# A helical minibinder at the surface of inosine monophosphate dehydrogenase

The target is a gammaproteobacterial inosine monophosphate dehydrogenase, possibly a single domain of it.

Target sequence: MSGVGDYLVAEPVTITADADVYAAVHLILSNQVSGIVVVDHNGMLLGMLSELDCLRAMVTSVYNGGEPGGALVGDIMIKNVVVNRSDENILEVASSMLNDSHRRRPVLDKQGRLTGQITCRQILKAVTKYKE

Starting binder sequence: SDSERAKTEIEMLKIMFRMAEDEYSKVIKALEKAEEENDEEGLKRTERKMERFEALLKIINKLIEKYEEEEASQ

Predicted starting complex, target first:
């Protein structure tokens, strides 16, 4: 029975809460991802930030007479993040992600440090691996 | 209903893109004026603005393409 750790994206793109949204968008665009994980200086999870969250923040800043991306990551990030552990059953995680409509989840160690993420793409690889 | 929601979201994104383009055009004109006047501080300020609006245009377009692909697969 395969665990989440076998299908982990080991190095998700990360940012700190004191960066601005422009920096977050730059990372999203340059790394060709749809979201990034917010961590503190010890690698502990603080939140997540999607490309849509960044867009909303940029538009809000422009509407209020500011520059696109001037808001701080820490002020706009999603803090209520569902996470998984490396030793969780991959099929149970897949079911949970489908039920919650989650495209990705951070994966943490026992200390709460970010070790990776699991995505719908990785779930598909896990489901189809049996035929290989 | 998910298809109708997706079409509405795509149209909203296209409107947002057009509005951002209009603002970007104003920034480009400000940049040209700063160059003509040898306004070095104005040039730095407008170049910074240009880069931030370019990022905004890129992220909107990325989302439009993503949602259009999702609609086509439904």
């Amino acid at each position: 029975m395969s665990g989440v750790g076998d299908y982990l994206v080991a190095e998700p793109v990360t940012i700190t809460a004191d960066a601005d949204v422009y920096a977050a968008v730059h990372l999203i665009l340059s790394n060709q991802v749809s979201g990034i994980v917010v961590v503190d200086h010890n690698g502990m999870l603080l939140g997540m930030l999607s490309e849509l969250d960044c867009l909303r923040a940029m538009v809000t800043s422009v509407y209020n007479g500011g520059e696109p991306g001037g808001a701080l990551v820490g002020d706009i990030m999603i803090k209520n993040v569902v996470v998984n552990r490396s030793d969780e059953n991959i099929l149970e995680v897949a079911s949970s992600m489908l039920n919650d409509s989650h495209r990705r989840r951070p994966v943490l160690d026992k200390q709460g440090r970010l070790t990776g993420q699991i995505t719908c793409r990785q779930i598909l690889k896990a489901v189809t691996k049996y035929k290989e | 209903s998910d298809s109708e929601r997706a079409k509405t979201e795509i149209e909203m994104l296209k409107i947002m893109f057009r509005m951002a383009e209009d603002e970007y055009s104003k920034v480009i004109k400000a940049l040209e004026k700063a160059e003509e006047e040898n306004d070095e501080e104005g040039l730095k300020r407008t170049e910074r603005k240009m880069e931030r609006f370019e990022a905004l245009l890129k992220i909107i377009n990325k989302l439009i393409e993503k949602y259009e692909e999702e609609e086509a697969s439904q």

All structures and binding outcomes here are computed, with no experiment behind them.

## The target's loop around E67

The first design makes two swaps in the binder's second helix, E51L and R52L. Binder E51 only grazes target Y22, whereas R52 forms salt bridges with target D20 and E67, lies against Y22, E67 and P68, and hydrogen-bonds to the backbone of P68 and G69. Computationally, this binder compares very unfavorably with the starting design, which remains the reference. No reliable binding mode emerges, plausibly because leucine cannot replace arginine's polar network.

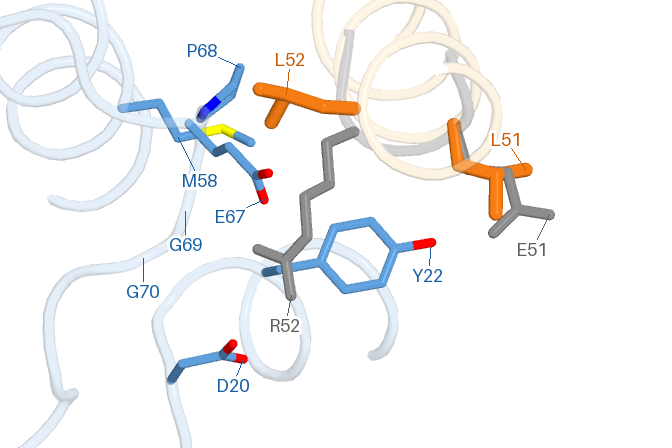
R52L and E51L overlaid on the reference pose near target D20, Y22 and E67, with old side chains gray, new ones orange and target residues blue. The close-ups each come from a single predicted structure, whose polar contacts are dashed; a bond that most other predictions lack is treated as absent in the text.

The next design combines K49M and I60S. Binder K49 brushes target E67, and I60 rests on target L55. This variant probably binds better, according to the prediction, and becomes the reference. M49 lies against target E67 and P68, while S60 scarcely reaches L55 and binder I59 loses target L29. Methionine's flexible, nonpolar chain may gain enough at the loop to outweigh those losses, though neither swap is tested alone.

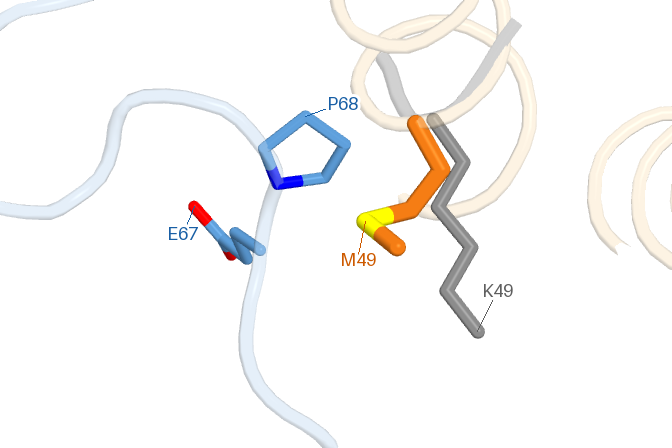
K49M beside target E67 and P68.

## The helical face and its rim

F53I, L63K and K66H come together. Binder F53 touches target V62 and P68, L63 meets target E51, L52 and L55, and K66 pairs with target E51 near R103. Predicted affinity decreases sharply from the reference, and no dependable complex forms. Putting a charge against two leucines may be costly, as may losing the aromatic ring or the salt bridge.

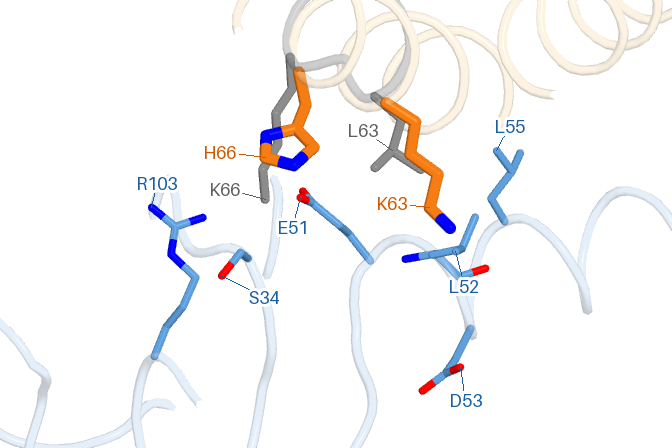
L63K and K66H overlaid near target E51, L52, L55 and R103.

E51V, R52H and K62V alter the binder's light contact with target Y22, its arginine network at the loop, and a lysine that bonds to target E51 and the V33 backbone. Carrying them, the binder is expected to interact far more weakly than the reference. Its placement becomes uncertain, perhaps because two polar anchors are removed at once.

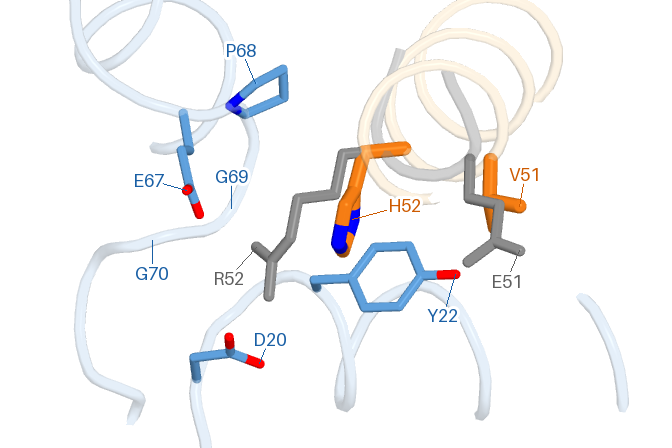
R52H and E51V overlaid near target D20, Y22 and E67.

Another design pairs E47R with I59L. Binder E47 has no lasting target contact, while I59 sits against target V25, E51 and L55. The pair is predicted to enhance affinity, and both swaps join the reference. R47 also has no steady partner, but L59 keeps the isoleucine's neighbors and adds target C54. Leucine branches farther from the backbone and may fit this hollow better, although the charge reversal at 47 could contribute.

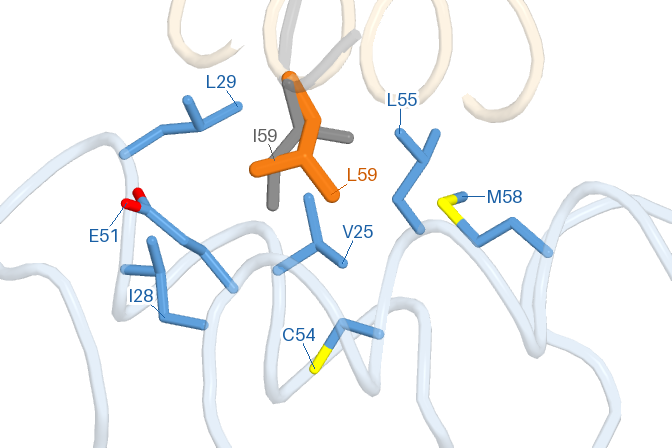
I59L among target V25, E51, C54 and L55.

F53N and L59K replace that leucine and the binder's ring against target V62 and P68. Modelled affinity stands far below that of the reference, with no convincing bound arrangement. Both swaps put polar groups on largely nonpolar surfaces, where shedding water is probably poorly repaid.

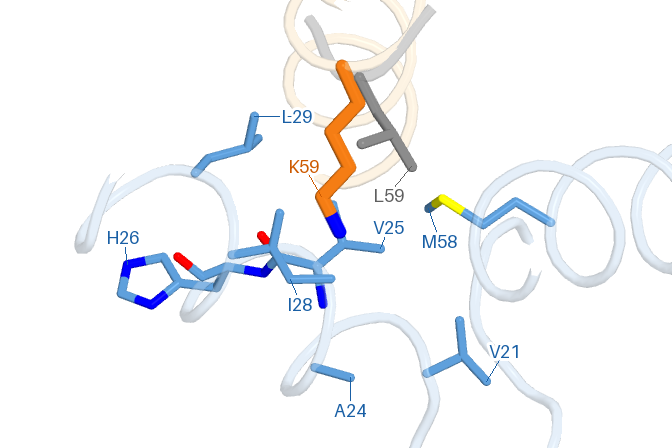
L59K overlaid near target V25, I28, L29 and M58.

E51R and L59Y change the binder glutamate skimming target Y22 and the leucine between target V25 and L55. In the computation, this binder compares very poorly with the reference and finds no settled position. Tyrosine may be too large for the hollow, though its effect cannot be separated from the arginine's.

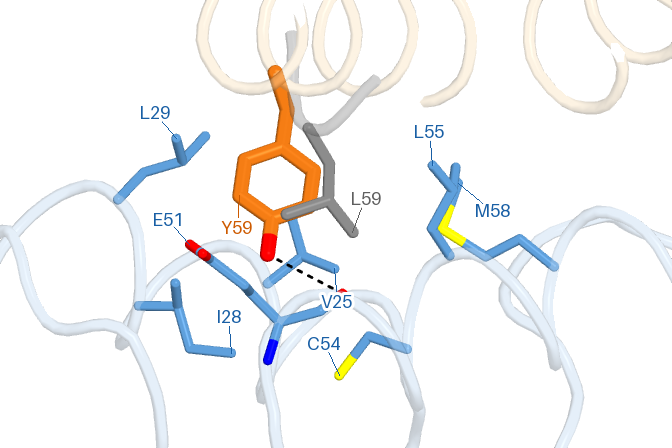
L59Y among target V25, E51, C54 and L55.

M16F and F53W enlarge two binder residues: M16, on the first helix, touches target V59, and F53 touches target V62 and P68. The variant probably binds about equally, as modelled, so the reference is unchanged. Both new rings keep the old partners, suggesting that these sites have room for bulk without rewarding it.

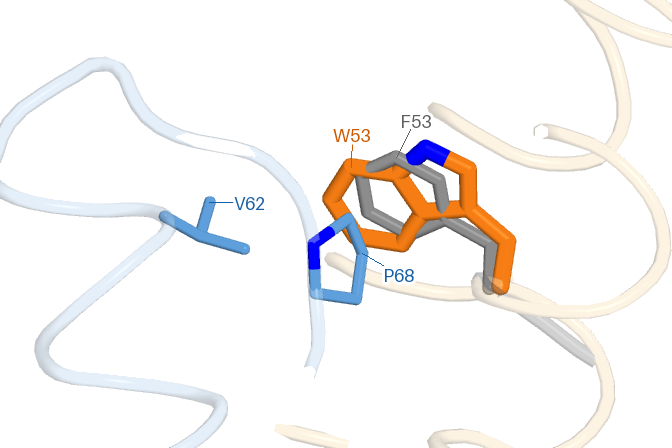
F53W beside target V62 and P68.

A55R and E70D replace a binder alanine lying on target Y22 and a glutamate now only just reaching target R103. Computed affinity drops steeply relative to the reference, and the binder cannot be placed reliably. Arginine may crowd a space suited to a methyl group, though the shorter acid could also matter.

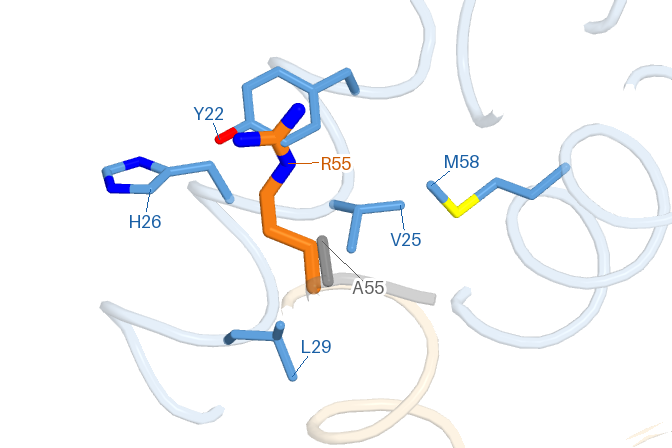
A55R overlaid near target Y22, V25 and H26.

R52M, F53M and L59N act on the binder's salt bridges to target D20 and E67, its ring against V62 and P68, and its leucine in the hollow. With these swaps, the modelled interaction is far weaker than that of the reference. No clear complex results, plausibly because charge is removed where it has partners and an amide is added among mostly nonpolar neighbors.

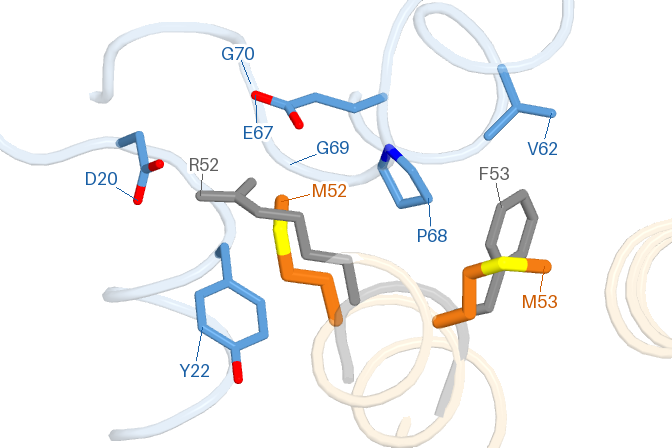
R52M and F53M overlaid near target D20, V62, E67 and P68.

The next design carries M49F, L59I and K66R. Binder M49 touches target E67 and P68, L59 fills the hollow, and K66 pairs with target E51. The swaps are predicted to reduce affinity greatly against the reference. Yet F49 adds target V62, I59 trades target C54 for I28, and R66 keeps the salt bridge. Binder M16, M19 and E23 even gain contacts with target L55, Y63 and V62, respectively. These contacts do not explain so large a loss.

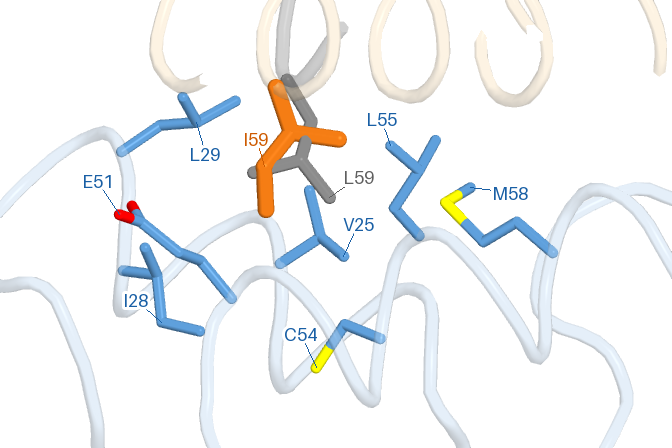
L59I among target V25, I28, C54 and L55.

F53Y, K62L and L63F alter the binder's ring by target V62 and P68, its lysine bonded to V33 and E51, and its leucine on E51, L52 and L55. Expected affinity stands below that of the reference. Y53 and F63 retain their partners, while L62 merely grazes target L29. Elsewhere, binder E9 pairs with target R56, binder L13 meets target L55, and binder L56 meets target P68. Losing the lysine's polar bonds may outweigh these gains.

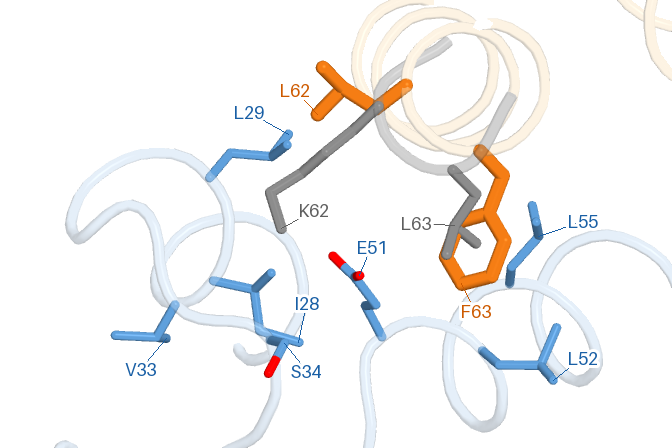
L63F and K62L near target L29, V33, E51 and L55.

L56K, L63H and K66Y replace binder leucines resting on target M58 and around target L55, along with a lysine paired with target E51. Computationally, this binder fares far worse than the reference and lacks a trustworthy placement. More polar side chains on the hydrophobic face, together with a lost salt bridge, offer a likely explanation.

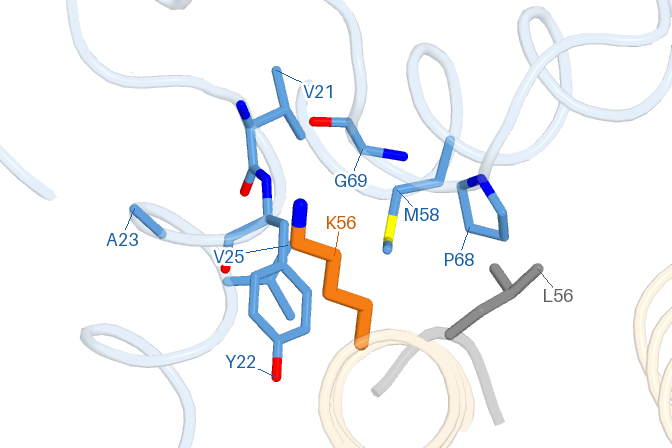
L56K overlaid near target Y22, V25, M58 and P68.

## From target Y22 to target R103

R52F and A55V change two binder residues touching target Y22, the arginine also bonding to D20 and the E67 loop. The variant probably binds far worse than the reference, by prediction. F52 still lies against target Y22, E67 and P68, and V55 adds target V25. The arginine's salt bridges and backbone hydrogen bonds are gone, however, and packing apparently cannot replace them.

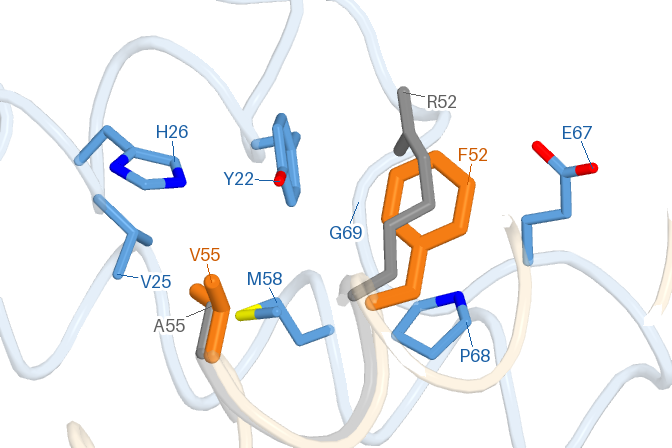
R52F and A55V near target Y22, V25, E67 and P68.

L59P and E70R replace the binder's leucine in the hollow and its glutamate at the edge of target R103. Predicted affinity decreases greatly from the reference, with no credible docking. Proline may disrupt the helix, and arginine may repel R103.

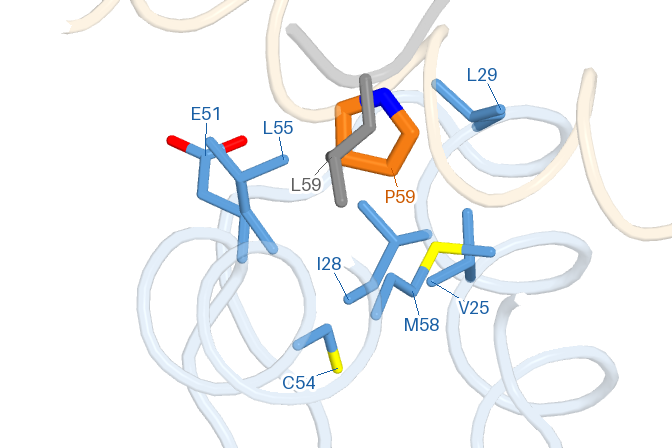
L59P overlaid near target V25, C54 and L55.

R52F returns with K62H, changing the binder's links to target D20 and the loop at one end and to target V33 and E51 at the other. Carrying both, the binder forms a much weaker computed interaction than the reference. F52 meets target Y22, M58, S61, V62 and P68, while H62 touches target L29 and hydrogen-bonds to target E51. Nearby packing shifts, with binder M49 losing target E67 and binder K58 losing target L29. The missing salt bridges seem to matter more than the added packing.

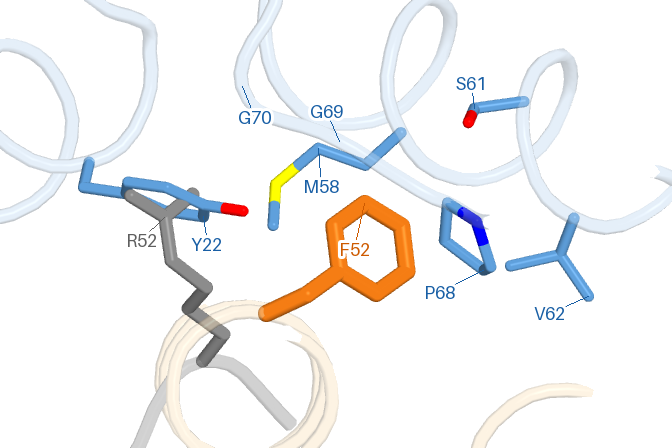
R52F among target Y22, M58, S61, V62 and P68.

## The surface around target E51 and L55

E51Y, L63I and K66R are made together. Binder E51 grazes target Y22, L63 covers target E51, L52 and L55, and K66 pairs with target E51 near R103. The swaps are predicted to enhance affinity, and all three enter the reference. Y51 still only brushes Y22, and I63 gives up target L52. R66 keeps the salt bridge and now lies against R103 despite their like charges. Arginines can stack when an acid is nearby, which may help here, but K66R also appeared in a design that fared far worse and cannot take the credit alone.

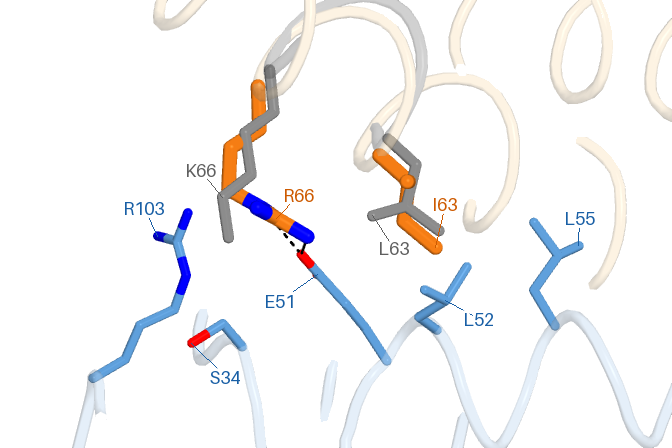
L63I and K66R near target E51, L52, L55 and R103.

L13F and L59V change a first-helix binder leucine that scarcely reaches target L52 and L55, and the leucine in the hollow. Modelled affinity stands below that of the new reference. F13 settles on target L52 and L55, and binder I63 gains L52, but binder V59 loses target C54 and L55. Valine probably underfills the hollow, at a cost that peripheral packing does not recover.

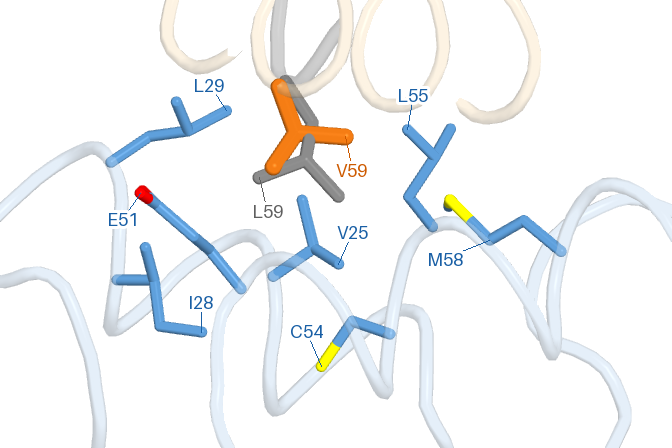
L59V among target V25, E51, C54 and L55.

L59M, K62Q and R66Y replace the same leucine and both binder residues that form salt bridges with target E51. Computationally, this binder compares very unfavorably with the reference, and no well-defined complex appears. Leaving that glutamate without a positive partner is a plausible cause, though methionine's fit is not tested separately.

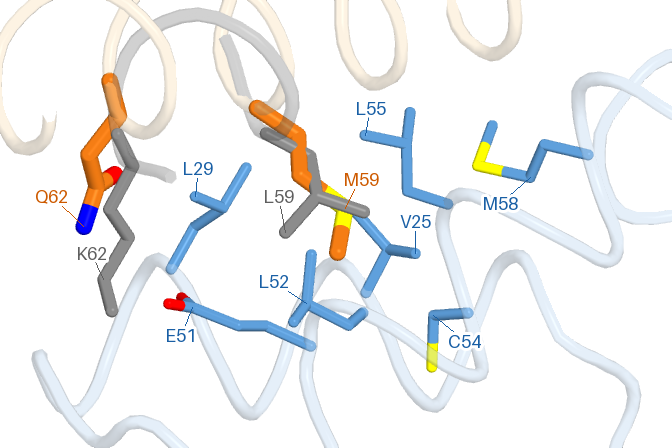
L59M and K62Q near target V25, L29, E51 and L55.

## The interface as a whole

The best design carries E47R, K49M, E51Y, I59L, I60S, L63I and K66R. It is predicted to bind far better than the start, through a confidently modelled interface.

Final binder sequence: SDSERAKTEIEMLKIMFRMAEDEYSKVIKALEKAEEENDEEGLKRTRRMMYRFEALLKLSNKIIERYEEEEASQ

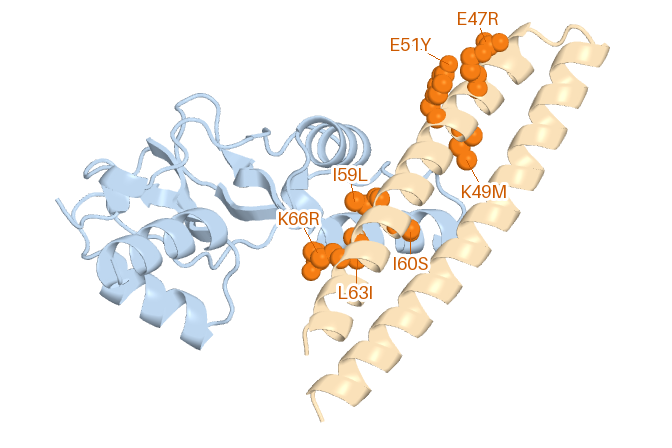
The final complex, with the target pale blue, the binder pale orange and side chains that differ from the start as orange spheres.

The predictions favor a helix with a hydrophobic center and positive charge at both ends of its contact face. At one end, binder R52 bonds to target D20, E67 and the loop backbone, supported by R48 pairing with E67 and M49 lying along the loop. At the other, binder K62 and R66 share target E51, with K62 also reaching the V33 backbone.

Between them, leucine is the favored residue at binder position 59, against target V25, E51, C54 and L55. Around it, the preferred binders keep a small A55, an aromatic ring at 53, and aliphatic side chains at 56 and 63.

Because every design changes several residues, these preferences are inferences. The predictions argue against replacing R52 or K62, putting polar or charged groups in the hydrophobic center, and placing proline or an ill-fitting side chain at 59. Extra contacts alone are a poor guide to predicted affinity, especially when they come at the price of a salt bridge.